Mutations in a minibinder against endoribonuclease YbeY

Target, endoribonuclease YbeY from a Verrucomicrobiota bacterium (possibly one domain of the protein): MQVQVLNRQRKHRIAAQDLARFGIDLLPRVREIARTGELPEQILVALVSDRKISAIHKQFMNLACPTDVVTFQHGEIIISVDTAARQASEYGTSLLHELRLYIAHGLLHLAGYDDHSKEGFQEMCALQEAFARDRPKLPRDK

Starting binder: SPLVKVLSDDELEALVEKYEPDIVEAIRKGLEANGGEPNMGELLKNFRKVLGQIPELSPETVINLRSFVFFSEDESVQNRLIELARQ

Structure prediction before any mutation:
């Protein structure tokens, strides 16, 4: 089971390997709380621009959804880096932190969580924040 | 390593040219699955199915191709391939 992060935007410098490591380290924790069957065997995180995610939403989806992350059930998580950067500025956080929130959000969607209800939204927000703040456990020296 | 190898744009352009008939067929199936109109879920699903069956293409290469075709900022490759699939 793998998470790959591919950067398709050029405006922001992104350490895609750091984000891939975060996603890989998060998978066991998400799997423990999954509400669906199996997570996809391979997960692609595509880092795109606002223009690109809006084009995907407008031209290739049936319904406009005000979301910063688009998830396709077979394991594609599409993230606007422009949106993450604006949210980092608005909230006084880092771009890396916001991108980690979006990866966690996408993984939770793949695991069968949704944010249609107030309870679902609050639950997802709490899990995303906990996952994005936690540093990956480092192997102990043994 | 759990990290995917990143192919250059030149390598990806060459692979798109080499596998163009297969990519066009994958896109055609995705269009047909949605009444002739693009739907990203169906395009991605059929891209994985058709290209994933080609023994010369590793899973990593198919992931790079999928990202290049559908998630590139420059949509000229995507739009050309969709136009070919509609013919």
């Amino acid at each position: 089971m793998q998470v790959q992060v591919l950067n398709r935007q050029r405006k922001h410098r992104i350490a895609a390997q750091d984000l891939a490591r975060f996603g890989i380290d998060l998978l066991p924790r998400v799997r423990e709380i999954a509400r669906t069957g199996e997570l996809p065997e391979q997960i692609l995180v595509a880092l795109v621009s606002d223009r690109k995610i809006s084009a995907i939403h407008k031209q290739f989806m049936n319904l406009a959804c005000p979301t910063d992350v688009v998830t396709f059930q077979h394991g594609e998580i599409i993230i606007s880096v422009d949106t993450a950067a604006r949210q980092a500025s608005e909230y006084g956080t880092s771009l890396l932190h916001e991108l980690r929130l979006y990866i966690a959000h996408g993984l939770l969607h793949l695991a069968g969580y949704d944010d249609h209800s107030k309870e679902g939204f609050q639950e997802m927000c709490a899990l995303q924040e906990a996952f994005a703040r936690d540093r990956p456990k480092l192997p102990r020296d043994k | 390593s759990p990290l995917v190898k990143v192919l250059s744009d030149d390598e990806l352009e060459a692979l798109v040219e080499k596998y163009e008939p297969d990519i066009v067929e994958a896109i055609r199936k995705g269009l047909e699955a949605n009444g002739g109109e693009p739907n990203m879920g169906e395009l991605l699903k059929n891209f994985r199915k058709v290209l994933g069956q080609i023994p010369e293409l590793s899973p990593e290469t198919v992931i790079n191709l999928r990202s290049f075709v559908f998630f590139s900022e420059d949509e000229s490759v995507q739009n050309r391939l969709i136009e070919l699939a509609r013919q």

All structures and binding effects here are model predictions, and experiments might show something different.

Step 1. Leu44→Phe alters a residue in helix 2 of the binder that packs against target Phe72 and Glu76. The mutation is predicted to be detrimental to binding relative to the working design, which here is the starting sequence. Phenylalanine touches the same two residues, and binder Gln78 gains a hydrogen bond to target Gln59. These contacts do not explain the decline, though the rigid ring may fit less comfortably than leucine.

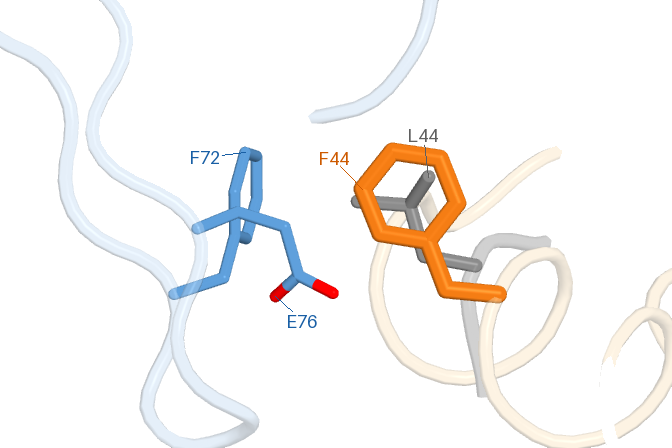
Leu44→Phe beside target Phe72 and Glu76, with the old side chain in gray, the new one in orange and target residues in blue. Throughout, dashed lines are the polar contacts of just the one model drawn; the text goes by what most predictions agree on, which may be fewer bonds.

Step 2. Leu43→Trp enlarges the neighboring helix 2 residue, which rests on target Phe60. The prediction places it level with the working design, and it is not kept. Tryptophan only grazes target Gln59, while binder Gln78 and Ile82 also leave Phe60. These particular contacts with Phe60 therefore seem to contribute little.

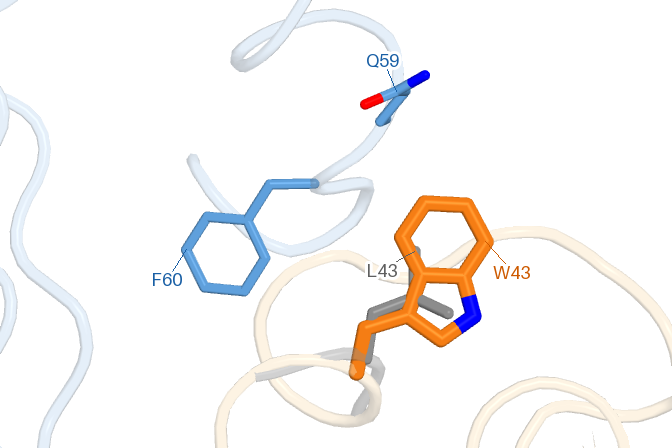
Leu43→Trp with target Gln59 and Phe60.

Step 3. Leu44→Pro again replaces the binder leucine lying against target Phe72 and Glu76. The predicted effect is a large impairment. Proline touches target His74 instead, and binder Met40 and Leu43 lose contact with target Ile56 and Phe60, respectively. Lacking a backbone NH, proline probably distorts helix 2 and displaces its neighbors.

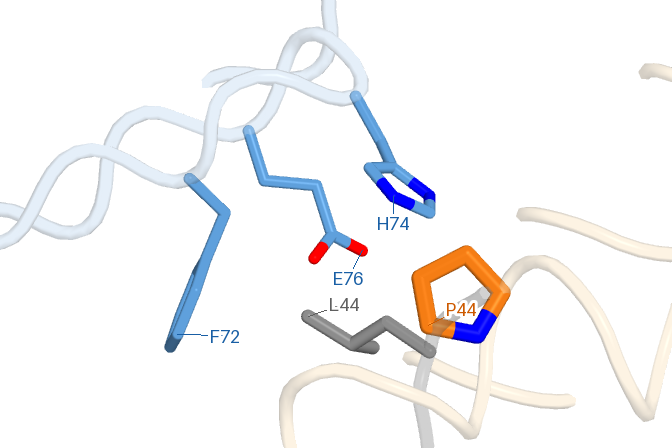
Leu44→Pro with target Phe72, His74 and Glu76.

Step 4. Asn64→Thr changes a helix 3 residue of the binder that makes only marginal contact with target Leu6. The modelled association is strongly disfavored relative to the working design. Threonine hydrogen-bonds to target Gln4 and packs on Leu6, but binder Pro2 leaves target Ile24 and binder Ser72 loses its hydrogen bond to target Arg8. A side chain branched at the β-carbon is often awkward in a helix, which may outweigh the local gains.

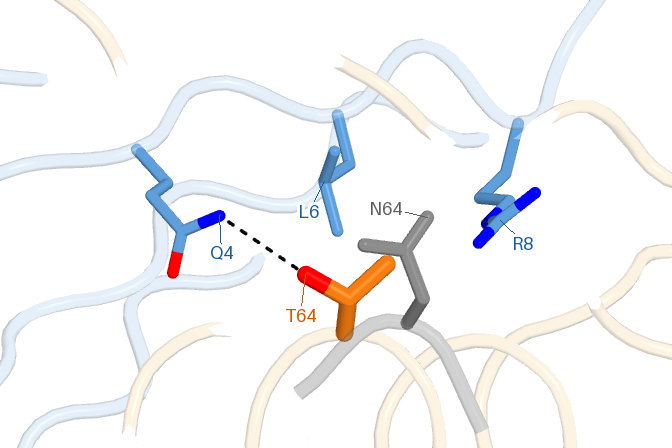
Asn64→Thr with target Gln4, Leu6 and Arg8.

Step 5. Glu37→Lys and Asn64→Gln are made together, the first at a binder loop residue without stable target contact, the second at the asparagine that brushes target Leu6. The pair is predicted to be highly beneficial for binding and becomes the working design. Lys37 still has no steady partner, whereas Gln64 hydrogen-bonds to target Gln4 and packs on Leu6. The binder's N-terminal segment also shifts, with Ser1, Val4 and Val6 engaging target Arg21, Gln2 and Leu6, respectively. Glutamine's longer reach is a plausible cause, but the gain cannot be assigned to either mutation alone.

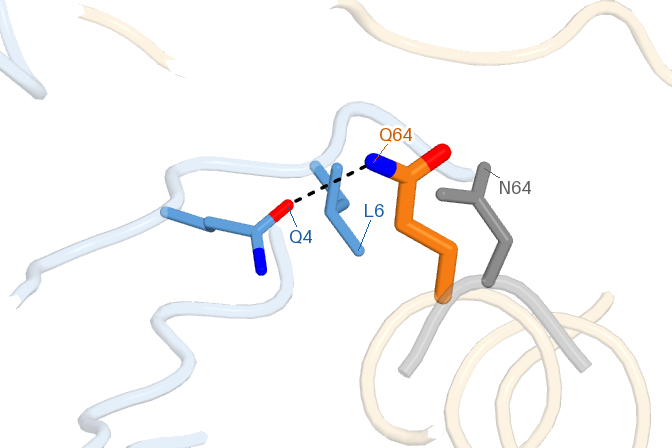
Asn64→Gln with target Gln4 and Leu6.

Step 6. Glu73→Arg reverses a charge in the binder loop after helix 3, where glutamate hydrogen-bonds to target Ser49 and makes both a salt bridge and a backbone hydrogen bond with Arg51. The prediction ranks it far below the working design. Arginine gives up all three interactions and lies against the like-charged target Arg10. The likely reason is that attraction to this basic patch has been replaced by repulsion.

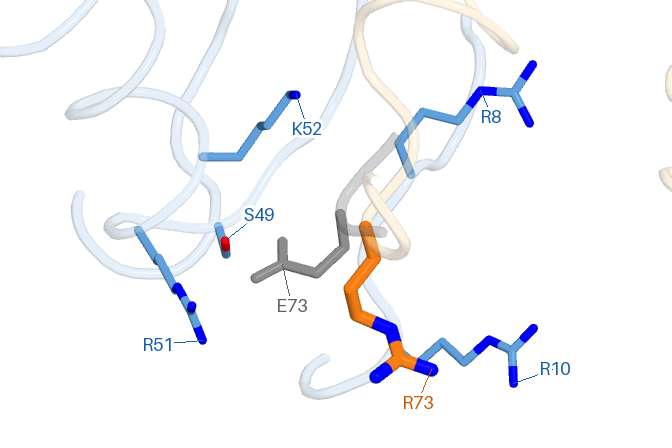
Glu73→Arg with target Arg8, Arg10, Ser49, Arg51 and Lys52.

Step 7. Glu75→Asp shortens an acidic residue in helix 4 of the binder that forms a salt bridge with target Lys52. The predicted effect is an improvement, and the mutation is carried forward. Aspartate pairs with both Arg51 and Lys52 of the target. The second bridge may account for the gain, although it is not unique to aspartate, since glutamate reaches both residues in the starting design.

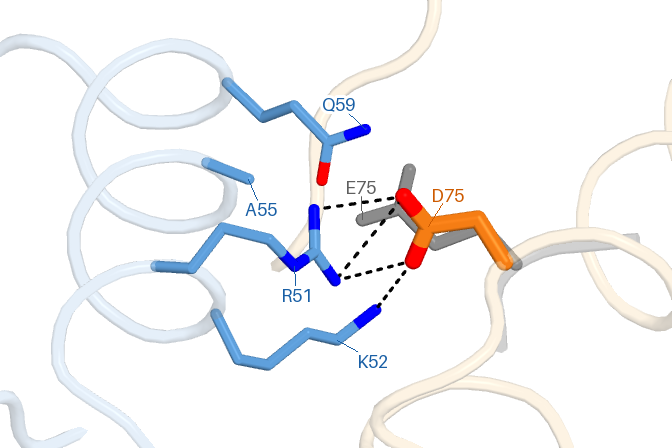
Glu75→Asp with target Arg51 and Lys52.

Step 8. Phe68→Asp puts an acid in helix 3 of the binder, in place of a ring that skims target Arg8. The modelled association is on par with the working design, so Phe68 stays. Asp68 forms a salt bridge with Arg8, but binder Asp9 loses its own bridge to that residue. One ion pair appears simply to replace another.

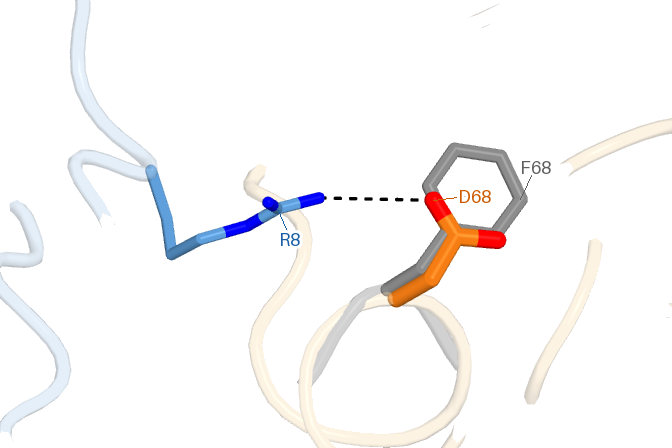
Phe68→Asp with target Arg8.

Step 9. Gln64→Val replaces the binder amide that hydrogen-bonds to target Gln4 and packs on Leu6. The mutation is expected to be severely detrimental to binding. Valine keeps the Leu6 contact but cannot make the side-chain hydrogen bond, and binder Glu60 also loses its backbone hydrogen bond to Gln4. Together with the threonine result, this suggests that short, β-branched side chains suit position 64 poorly, whether polar or not.

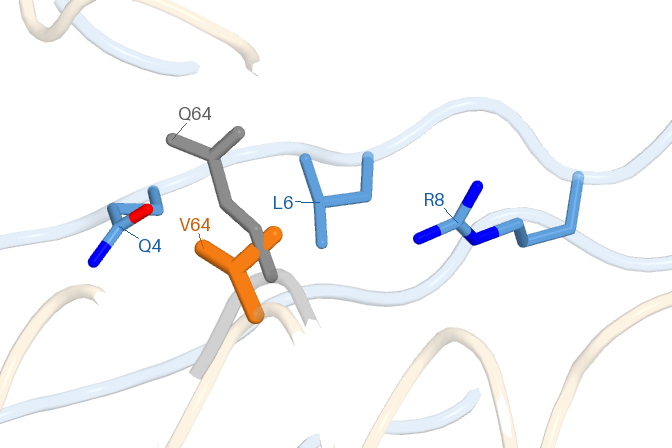
Gln64→Val with target Gln4, Leu6 and Arg8.

Step 10. Phe70→Arg alters a residue at the end of the binder's helix 3 that makes a backbone hydrogen bond to target Lys52. The prediction puts it far below the working design. The mutant cannot be placed reliably on the target, so its contacts are unknown. The ring may help hold the binder's fold, or a positive charge may be unwelcome near Lys52, but both explanations are tentative.

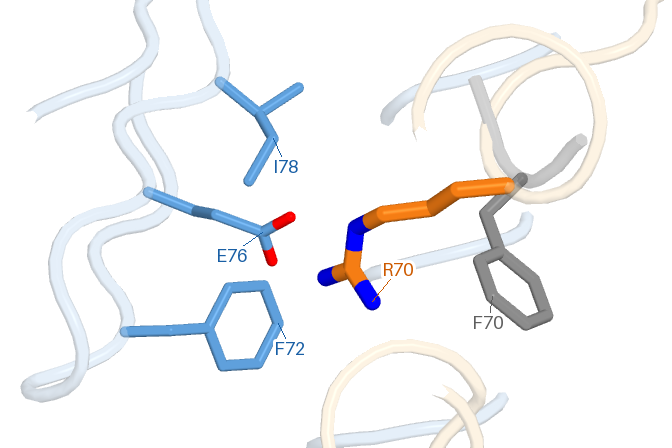
Phe70→Arg with target Phe72, Glu76 and Ile78.

Step 11. Gln64→His substitutes an imidazole for the binder amide that contacts target Gln4 and Leu6. The predicted effect is an impairment. Histidine preserves both the hydrogen bond and the packing, yet binder Pro2 loses its backbone hydrogen bond to target Gln2, and binder Leu3 leaves target Ala20 and Arg21. The stiffer ring may satisfy its immediate partners at the expense of the N-terminal segment.

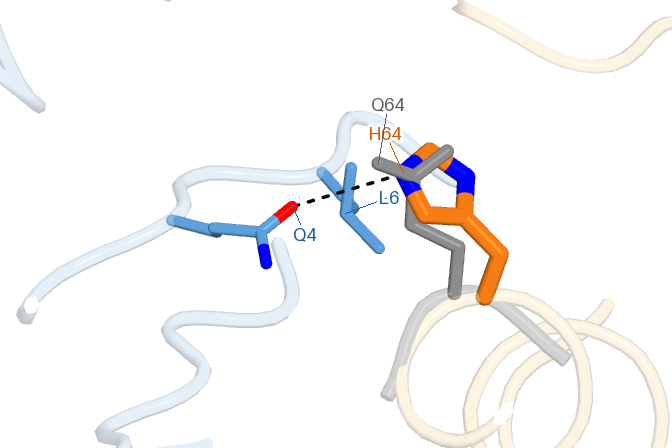
Gln64→His with target Gln4 and Leu6.

Step 12. Gly41→Ser adds a small side chain in helix 2 of the binder, where glycine lies at the fringe of target Phe60 and Phe72. The modelled association matches that of the working design, which is left unchanged. Serine makes only glancing contact with target Phe72 and Gln73. There seems to be room for its hydroxyl but no useful partner.

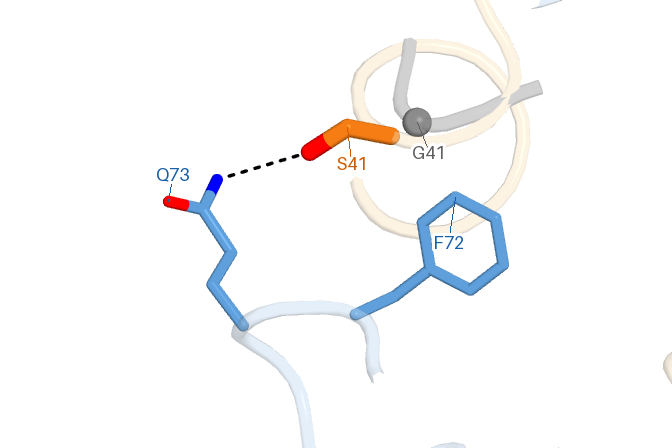
Gly41→Ser with target Phe72 and Gln73.

Step 13. Glu60→Leu replaces a helix 3 residue of the binder that hydrogen-bonds to target Gln42 and makes a backbone hydrogen bond with target Gln4. The mutation is predicted to be very detrimental to binding. Leucine packs on Gln4 but makes neither bond, and binder Pro2 and Leu3 lose the same contacts as in step 11. These target glutamines probably need a polar partner, and hydrophobic packing appears to be a poor substitute.

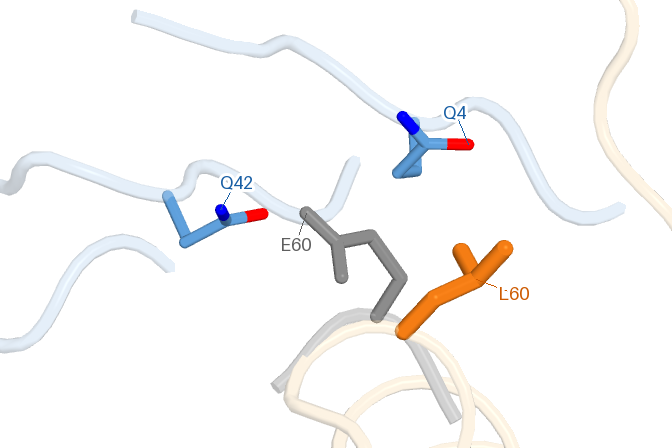
Glu60→Leu with target Gln4 and Gln42.

Step 14. Gln64→His is combined with Phe71→Trp. Binder Gln64 contacts target Gln4 and Leu6, while Phe71, in the loop after helix 3, sits among target Leu44, Ala46, Ile56 and Ile78. The prediction places the pair far below the working design. His64 retains only its packing on Leu6. Trp71 leaves Leu44, extends to target Phe72 and hydrogen-bonds to Glu76, and several contacts of the binder's N-terminal segment disappear. Because histidine alone costs less, the bulky indole probably adds to the loss, perhaps by shifting the binder.

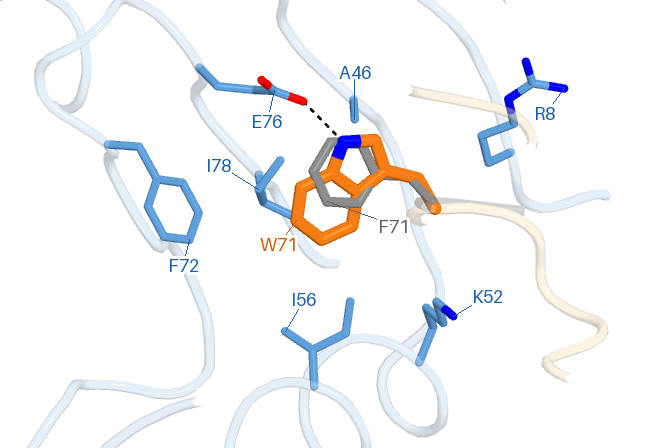
Phe71→Trp with target Ala46, Ile56, Phe72, Glu76 and Ile78.

Step 15. Arg66→Leu removes the charge from a helix 3 residue of the binder that forms a salt bridge with target Glu76. The predicted effect is an improvement, and the mutation joins the working design. Leucine makes only light contact with target Leu44 and Glu76, but binder Arg48, which also pairs with Glu76, gains hydrogen bonds to the backbone of target Gln42 and His74. Two arginines may have been competing for one carboxylate, so that removing one lets the other settle.

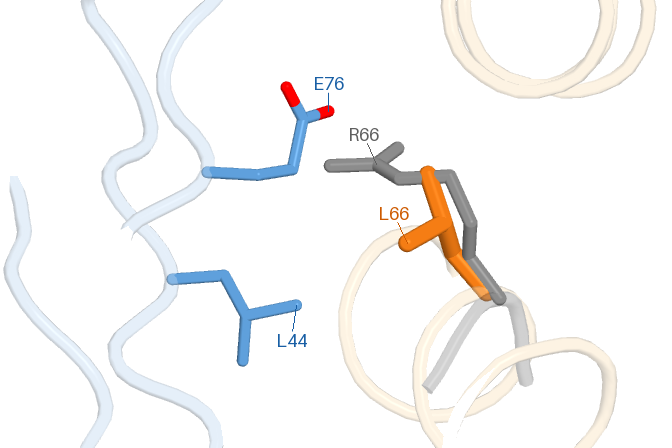
Arg66→Leu with target Leu44 and Glu76.

Step 16. Met40→Tyr and Pro59→Gln are made together. Binder Met40, in helix 2, packs on target Phe60 and Phe72, and binder Pro59, in helix 3, on target Gln42. The modelled association is comparable to the working design, and neither mutation is retained. Tyr40 keeps Phe72 and exchanges Phe60 for target Ile56, while Gln59 still rests against Gln42. Both sites appear tolerant, although opposing effects could be cancelling.

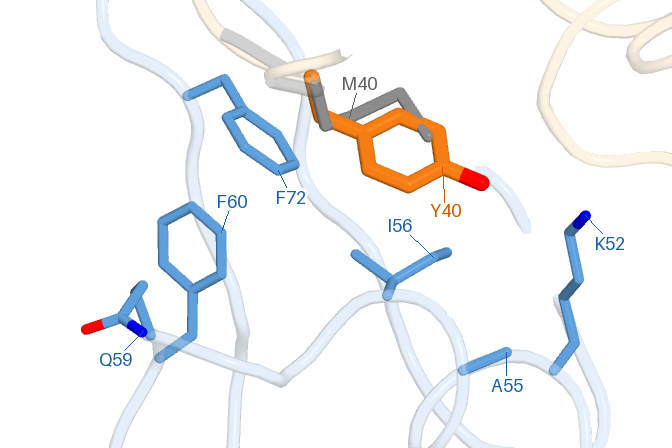
Met40→Tyr with target Ile56, Phe60 and Phe72.

Step 17. Ser67→Thr adds a methyl group to a helix 3 residue of the binder that packs on target Leu44. The mutation is expected to be neutral for binding and is not adopted. Threonine keeps Leu44 and also touches target Leu6 and Arg8. The wider contact may be too slight to matter, or may be offset by threonine's lower helix propensity.

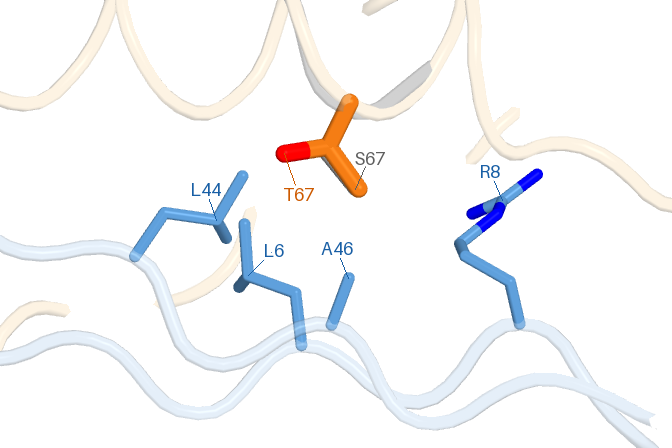
Ser67→Thr with target Leu6, Arg8 and Leu44.

Step 18. Asp75→Glu restores the original helix 4 residue of the binder, at a site where aspartate bridges target Arg51 and Lys52. The prediction ranks it alongside the working design, so Asp75 remains. Glutamate makes both salt bridges in this background. Read with step 7, this suggests that engaging both basic residues matters more than the length of the acid.

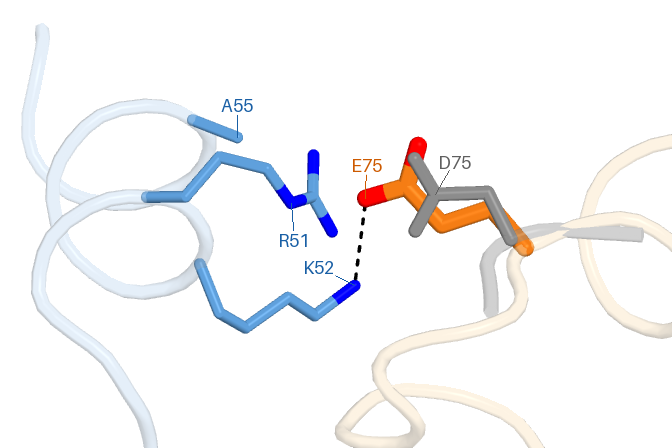
Asp75→Glu with target Arg51 and Lys52.

Step 19. Leu66→Met accompanies Phe71→Leu. Binder Leu66 lightly touches target Leu44 and Glu76, and binder Phe71 packs among target Leu44, Ala46, Ile56 and Ile78. The pair is predicted to make no appreciable difference and is not kept. Met66 packs on Glu76, while Leu71 retains only Ala46 and Ile78, and the hydrogen bond to target Arg8 passes from binder Ser72 to Ser67. A smaller hydrophobic residue seems acceptable at position 71, though methionine may be compensating for it.

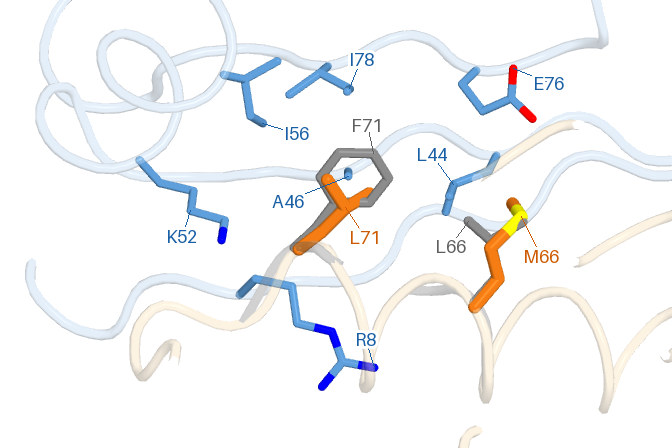
Phe71→Leu and Leu66→Met with target Leu44, Ala46, Ile56, Glu76 and Ile78.

The best design overall is the one reached in step 15, carrying Glu37→Lys, Asn64→Gln, Glu75→Asp and Arg66→Leu. It is predicted to bind far better than the starting design, and its interface is modelled with confidence.

Final binder: SPLVKVLSDDELEALVEKYEPDIVEAIRKGLEANGGKPNMGELLKNFRKVLGQIPELSPETVIQLLSFVFFSEDDSVQNRLIELARQ

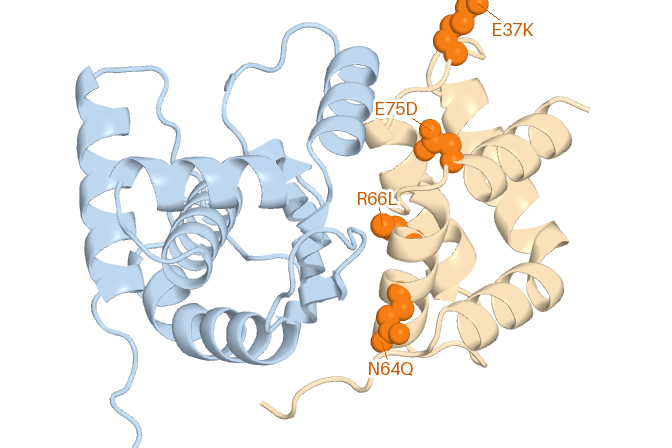
The final complex, with the target in pale blue, the binder in pale orange and side chains that differ from the start as orange spheres.

Along the target strands bearing Gln4, Leu6 and Gln42, the predictions favor long, flexible polar side chains, namely glutamate at binder position 60 and glutamine at 64. Leucine at 60 and threonine, valine or histidine at 64 are disfavored, and most of these also cost contacts made by the binder's N-terminal segment. At the basic patch around target Arg51 and Lys52, they favor glutamate at binder position 73 and either acid at 75, provided it reaches both residues. Arginine at 73 is best avoided, and a new acid that merely takes over an existing salt bridge offers no expected gain.

On the hydrophobic surface, the predictions favor moderate size. Binder Phe71 suits the site formed by target Leu44, Ala46, Ile56 and Ile78, where leucine is tolerated alongside Met66 and tryptophan appears too large. Against target Phe72, binder Leu44 is preferred to phenylalanine and especially to proline, and binder Phe70 is better kept than changed to arginine. Target Glu76 seems best served by binder Arg48 alone, with an uncharged residue at 66. Binder positions 40, 41, 43, 59, 67 and 68 accept the substitutions tried, without predicted benefit.